The target is a bacterial lipoyl-binding domain-containing protein, and the binder is an antibody Fv.

Target sequence: MAFEFKLPDLGEGLEEGEIVQWLVKEGDAVTEDQPMVKVLTDKAEVEIPSPKAGTITKLHAADGDKVKVGATLVEIDEA

Starting Fv: VH: EVQLVESGGGLVQPGGSLRLSCAASGFPIYEAVIHWVRQAPGKGLEWIGEINPIFGESNVHEKFKDRFTISVDKAKNSAYLQMNSLRAEDTAVYYCTRPPYITEIEEIKSVWGQGTLVTVSS VL: DIQLTQSPSSLSASVGDRVTITCRASESISLKGKNFLQWYQQKPGKAPKLLIYAGSNLQSGVPSRFSGSGSGTDFTLTISSLQPEDFATYYCQQYLRGLTFGQGTKLEIK

Predicted complex (target, then binder):
Amino acid sequence: MAFEFKLPDLGEGLEEGEIVQWLVKEGDAVTEDQPMVKVLTDKAEVEIPSPKAGTITKLHAADGDKVKVGATLVEIDEA
Amino acid sequence: EVQLVESGGGLVQPGGSLRLSCAASGFPIYEAVIHWVRQAPGKGLEWIGEINPIFGESNVHEKFKDRFTISVDKAKNSAYLQMNSLRAEDTAVYYCTRPPYITEIEEIKSVWGQGTLVTVSS
Amino acid sequence: DIQLTQSPSSLSASVGDRVTITCRASESISLKGKNFLQWYQQKPGKAPKLLIYAGSNLQSGVPSRFSGSGSGTDFTLTISSLQPEDFATYYCQQYLRGLTFGQGTKLEIK
């Protein structure tokens, strides 16, 4: 079952982040809570984990891109 | 439709424990920060703490840190408030809430549950 | 904690009146041009309802007679012409660091 994983609310009024580094690529299997991407915010660098186990089917942003909370980051085919 | 529903309130004796649930529907709980807020009878709103379910990280106000913990179960799409060593002054209606978030792409509205009453009395 | 002090703690007014409620923060809750302040309305026995976010932005579905203004440490909620359904308690709330609520302002019919 495929779903879009969106950049979630990062807390403390943060509205966006910058992709520092993807830790996965299209075709990779991921587990729940596995870090997928490092994102730089105004307050810190955070690692965004997968919410579910599955397979990465599409990345919607590249390293260096700015992404808003609520924007699709990645498509995941849920196991 | 987006909802938060609290449950688990009731009557408890001083020194007792109670676990409150906050069930989310209409959105995956991991998209939002969930807050717990309480209101004693005739009093104002008091923040207890928050959890960011995607990270599993909670931040409980210093006043409550030694007695209350906040957790999440993403599979059940729910957050929890565990209250221990309850006192009479903990008598209140307990709410969970998702704050608003407006971006260029999306307006995410504020959501509050209806509240669940906890009464701490001998 | 960032303390929020509302003024007045209560007030009486008539339908049609213009009402102003203030909220003062113990330190600035503005950062990079954004105000981290919300206003809520609460009626007895009900959950709070968001009116204003980010200091001045009206939540969808909230009547335009409500407005928010201010920056830094001083913020104001204005109701331009009171309606019968506006008699309630109003709270300001900051979200820059943790959450803090003001003590509330009870608006009663005169």

The site combines a hydrophobic patch (target F5, P8, L10, I48, P49 and P51) with an acidic, glycine-rich loop running from D9 to E15. Numbering is sequential along each chain. Every structure and binding effect described here is computed rather than measured.

## Heavy-chain F55V + light-chain G98R

Is this mutant worth prioritizing? No, predicted binding falls sharply. Heavy-chain F55 lies against target L10, I48 and P49, while light-chain G98 has no stable contact. Valine may be too small to cover that patch, but the mutant cannot be placed reliably, and either substitution could be responsible.

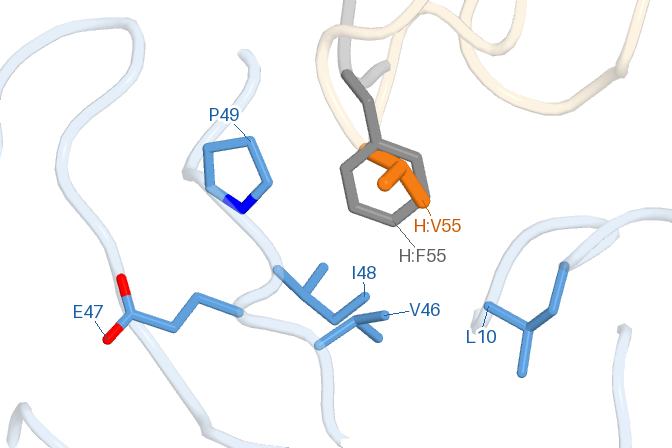
Heavy-chain F55V (old side chain gray, new orange) beside target L10 and V46 to P49 (blue). These views use one predicted model apiece and draw its polar contacts as dashes; the description keeps to bonds found in a majority of the models.

## Heavy-chain Y30D+P99A+Y101F

Better binder, worse or equivalent? Far worse, by prediction. In the parent sequence, heavy-chain Y30 covers target F5 and P51, P99 grazes target D9, and Y101 meets target V69. Aspartate is a poor match for a hydrophobic surface, though without a dependable structure that explanation is tentative.

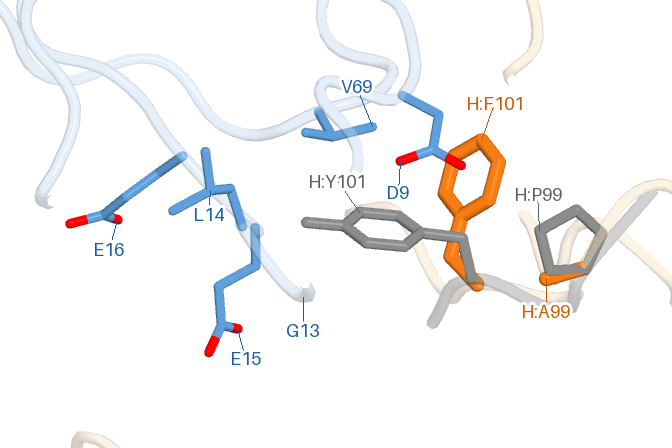
Heavy-chain Y101F and P99A with target D9, G13 to E16 and V69.

## Heavy-chain Y30F+F55V + light-chain K32N

Do these substitutions affect binding? They seem to: modelled binding weakens greatly, and no convincing complex emerges. They alter aromatics on the hydrophobic patch and remove the lysine paired with target D42. F55V is again a suspect, but again has company.

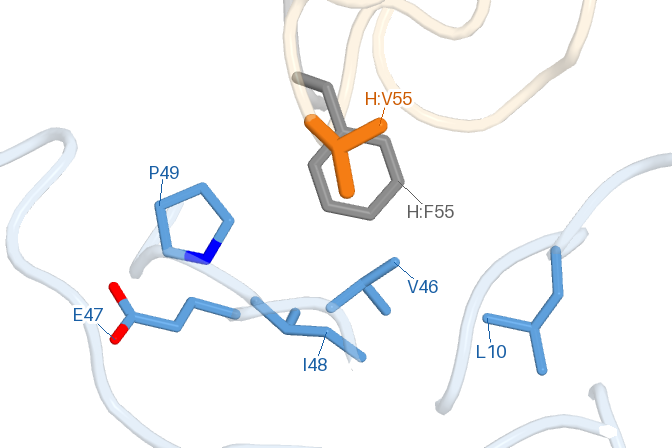
Heavy-chain F55V near target L10, I48 and P49.

## Heavy-chain F55Y

Does an added hydroxyl improve affinity? No, predicted affinity drops. Tyrosine contacts target V46 instead of L10, I48 and P49. Despite some gains elsewhere, heavy-chain V33 and N52 lose their hold on target D9. The patch apparently prefers a wholly nonpolar ring.

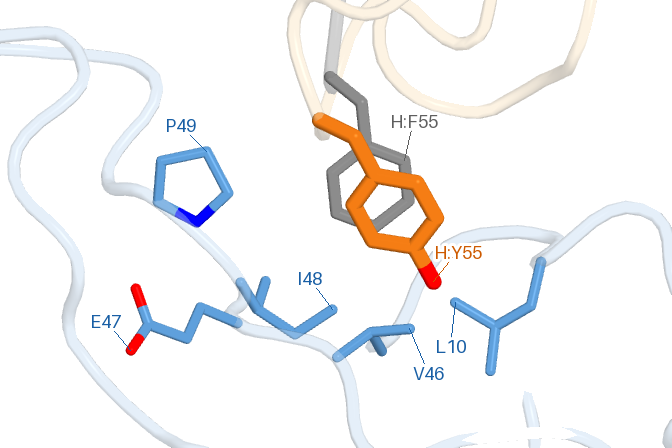
Heavy-chain F55Y with target L10 and V46 to P49.

## Heavy-chain P99N

Should this mutant move up the queue? Yes, predicted binding rises, and P99N enters the parent sequence. Proline only brushes target D9, and asparagine has no lasting partner, so contacts don't explain the gain. Removing proline may let CDR-H3 settle more comfortably.

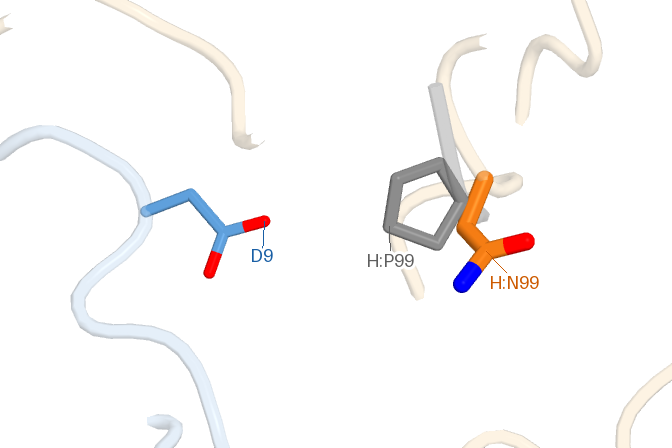
Heavy-chain P99N and target D9.

## Light-chain K32N+F36D

How does this pair compare with the parent sequence? It is a better predicted binder, and both substitutions carry forward. Light-chain position 32 trades its salt bridge with target D42 for a hydrogen bond. Where F36 rested on target G13, aspartate only skims E12 and G13. Meanwhile, light-chain Y95 settles against target G11 and E12, hydrogen-bonding to the E12 backbone, perhaps because it has more room.

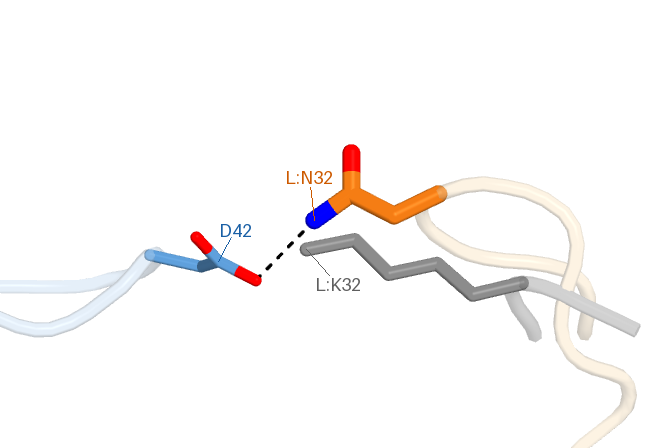
Light-chain K32N and target D42.

## Heavy-chain V33L + light-chain N32K+R97S

Does this combination change binding? Apparently so: computed binding is much weaker. Heavy-chain L33 reaches beyond target D9 to G11, light-chain K32 restores the salt bridge to target D42, and S97 gives up arginine's faint touch on target E12. Light-chain Y95 loses its G11 contact and backbone hydrogen bond, suggesting that leucine displaces it.

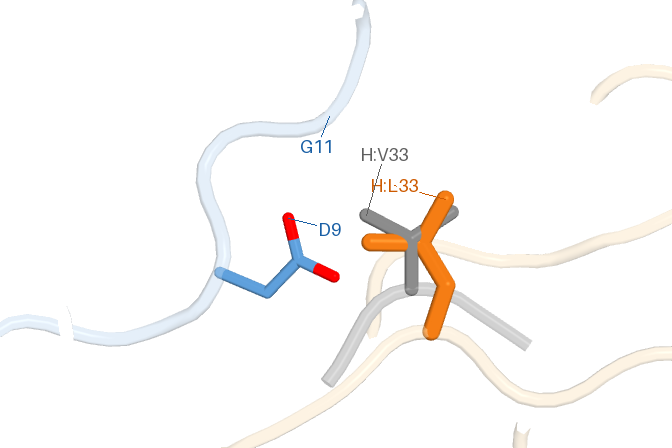
Heavy-chain V33L with target D9 and G11.

## Heavy-chain V33I + light-chain Y95N+L96P

Is this binder stronger, weaker or the same? It is predicted to be weaker. Isoleucine keeps valine's contact with target D9, but light-chain N95 lets go of target G11 and E12. Proline, which has no backbone NH, loses the hydrogen bond light-chain L96 made to target K43. Hydrogen bonds to target D9 and D42 also vanish, so the cost may be shared.

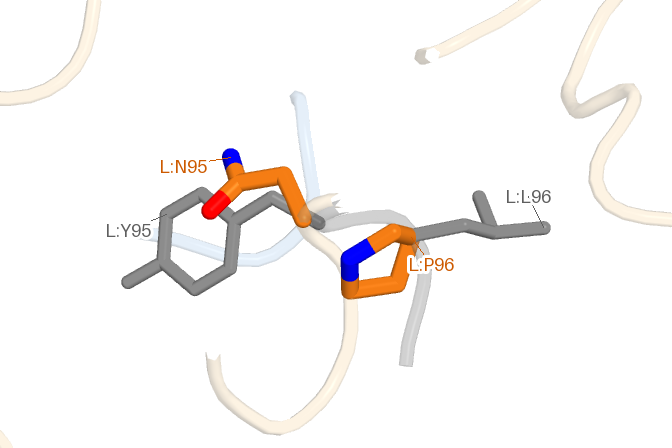
Light-chain Y95N+L96P, with the old binder laid onto the new pose and no target residue near enough to draw.

## Heavy-chain V33L

Does leucine alone raise affinity? No, predicted affinity drops steeply. It again extends from target D9 to G11, and light-chain Y95 again loses G11 and its bond to the E12 backbone. New CDR-H3 contacts don't compensate. In this parent sequence, leucine seems to compete with Y95 for the loop.

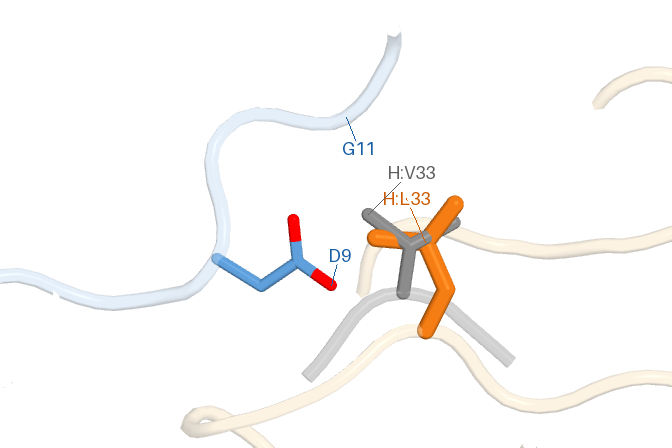
Heavy-chain V33L beside target D9 and G11.

## Heavy-chain N52R+I105V

Is there a reason to make this mutant first? Not particularly: expected binding is about unchanged, and the parent sequence stays. Arginine exchanges a hydrogen bond to the target D9 backbone for glancing contact with L10 and E12. Valine rests on target A71, where isoleucine only grazed G70. Either the hydrogen bond is dispensable or the changes offset each other.

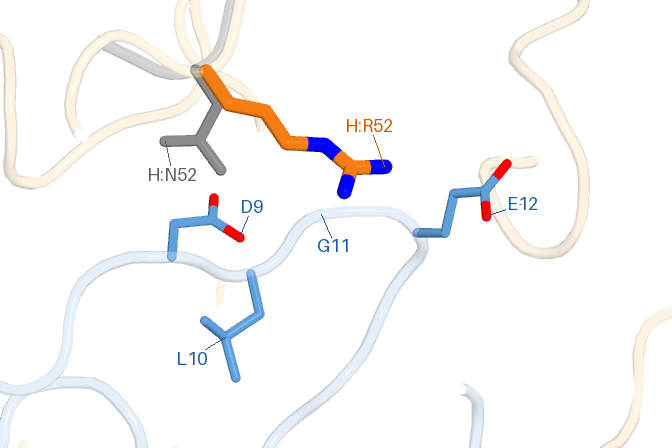
Heavy-chain N52R with target D9 to E12.

## Light-chain D36F

Is restoring phenylalanine better, worse or equivalent? Worse, in the prediction. The ring regains target G13, but light-chain Y95 loses its hold on target G11 and E12, hydrogen bond included. This isolates a benefit of D36, probably an indirect one that lets Y95 reach the loop.

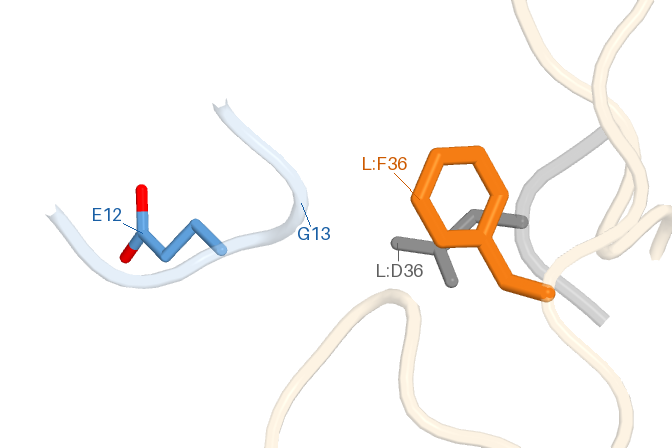
Light-chain D36F with target E12 and G13.

## Heavy-chain E31D+V33F+I102N

Do these changes matter for binding? They appear to: predicted binding weakens severely. Heavy-chain D31 loses the backbone hydrogen bond to target D9, and F33 spreads onto target G11. N102 bonds to the target G13 backbone, replacing a marginal contact with E15. The whole binder shifts, possibly pushed by the bulkier ring.

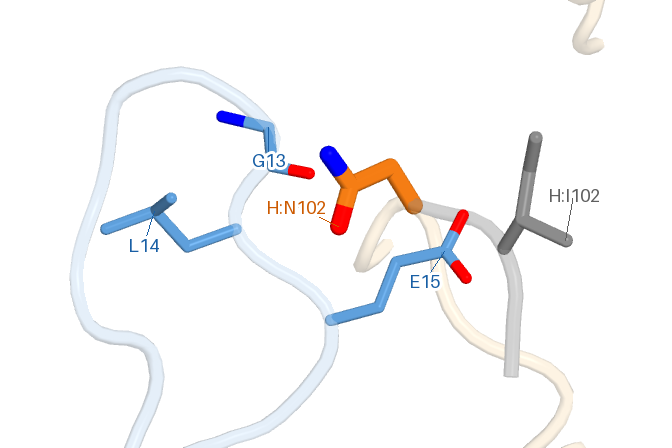
Heavy-chain I102N with target G13, L14 and E15.

## Heavy-chain E31V+V33Y+I105L

Does affinity improve with this trio? No, computed affinity falls a long way. In the parent sequence, heavy-chain E31 and V33 hold target D9, while I105 skims target G70. The mutant's placement is too uncertain to interpret, so crowding by tyrosine is only a guess.

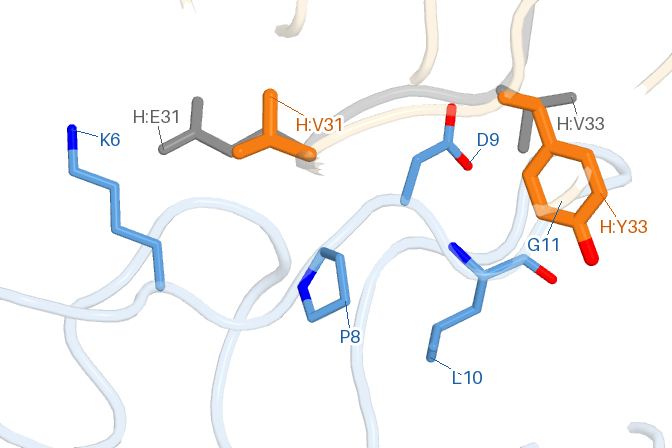
Heavy-chain E31V+V33Y laid onto the earlier design's pose, with target K6 and P8 to G11.

## Heavy-chain Y101F + light-chain K34L

Does this pair deserve priority? No, predicted binding is far lower. Heavy-chain F101 keeps tyrosine's contacts with target D9 and V69, whereas light-chain L34 loses lysine's salt bridge to target E15. The missing charge pair is the likelier cause, although the lost hydroxyl may contribute.

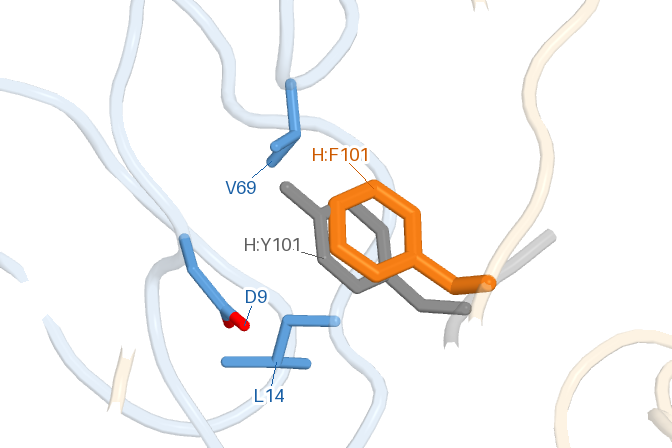
Heavy-chain Y101F with target D9, L14 and V69.

## Heavy-chain N52L + light-chain N32K+R97S

Is this a better binder, a worse one or neither? It is predicted to be better, and becomes the parent sequence. Leucine swaps a hydrogen bond to the target D9 backbone for hydrophobic contact with L10. Light-chain K32 turns a hydrogen bond to target D42 into a salt bridge, and S97, like arginine, hardly reaches target E12. Heavy-chain I105 also gains target K68. Leucine suits the patch, but no mutant tests it alone.

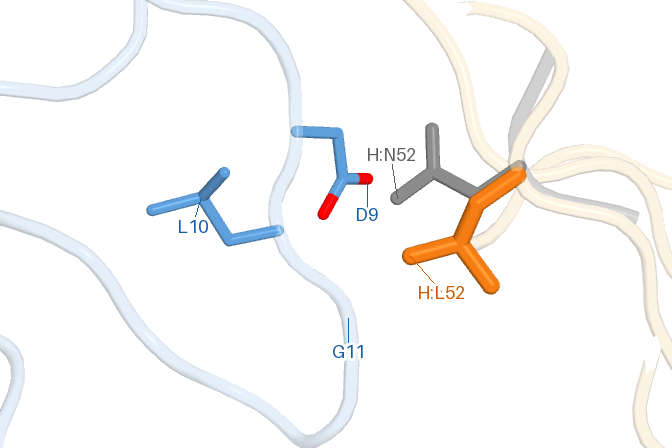
Heavy-chain N52L with target D9, L10 and G11.

## Heavy-chain V33L+I34M

Does this pair affect binding? It doesn't appear to: modelled binding is about level, and neither substitution is kept. Methionine makes no steady contact, and light-chain backbone bonds to target K43 and E12 are lost. This time leucine, like valine, touches only target D9, and light-chain Y95 keeps its grip. M34 or the newer parent sequence may help accommodate it.

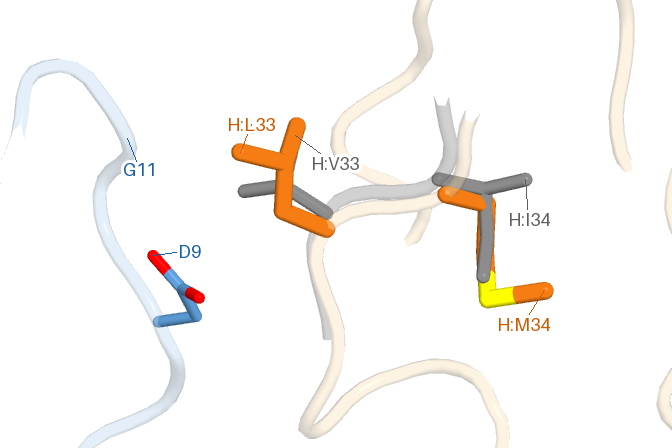
Heavy-chain V33L+I34M with target D9 and G11.

## The resulting design

The best design carries heavy-chain N52L+P99N and light-chain F36D+R97S, with light-chain position 32 back at lysine. It is predicted to bind far better than the start, through a confidently modelled interface.

Final Fv: VH: EVQLVESGGGLVQPGGSLRLSCAASGFPIYEAVIHWVRQAPGKGLEWIGEILPIFGESNVHEKFKDRFTISVDKAKNSAYLQMNSLRAEDTAVYYCTRNPYITEIEEIKSVWGQGTLVTVSS VL: DIQLTQSPSSLSASVGDRVTITCRASESISLKGKNDLQWYQQKPGKAPKLLIYAGSNLQSGVPSRFSGSGSGTDFTLTISSLQPEDFATYYCQQYLSGLTFGQGTKLEIK

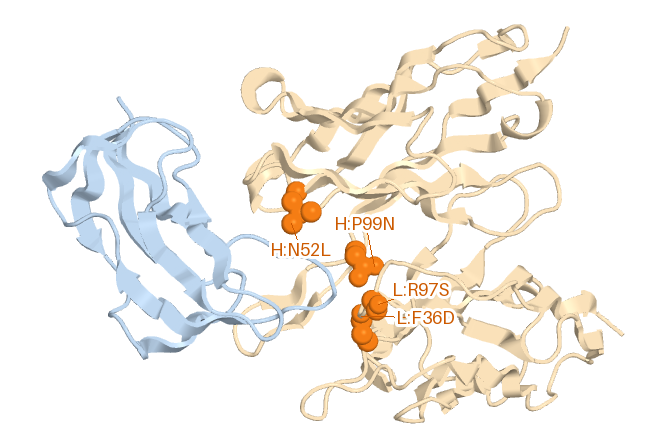
The final complex, with the target pale blue, the binder pale orange and side chains that differ from the start as orange spheres.

On the hydrophobic patch, the predictions favor aromatic and aliphatic side chains: heavy-chain Y30, L52, I54 and F55. Nearby, heavy-chain Y101 and I105 cover target V69, K68 and A71, and asparagine is preferred to proline at heavy-chain 99.

Along the acidic loop, they favor light-chain Y95 against target G11 and E12, supported by aspartate at light-chain 36. A compact valine at heavy-chain 33 and the backbone of heavy-chain E31 hold target D9. Lysines meet the surrounding acids: light-chain K34 pairs with target E15, heavy-chain K74 with target E32 and D33, and light-chain K32 with target D42, where asparagine also serves.

The predictions argue against a hydroxyl on heavy-chain F55, phenylalanine at light-chain 36, and bulk at heavy-chain 33 that intrudes on target G11. On the less direct evidence of combined substitutions, they also discourage shrinking heavy-chain F55 or giving up light-chain K34 or Y95.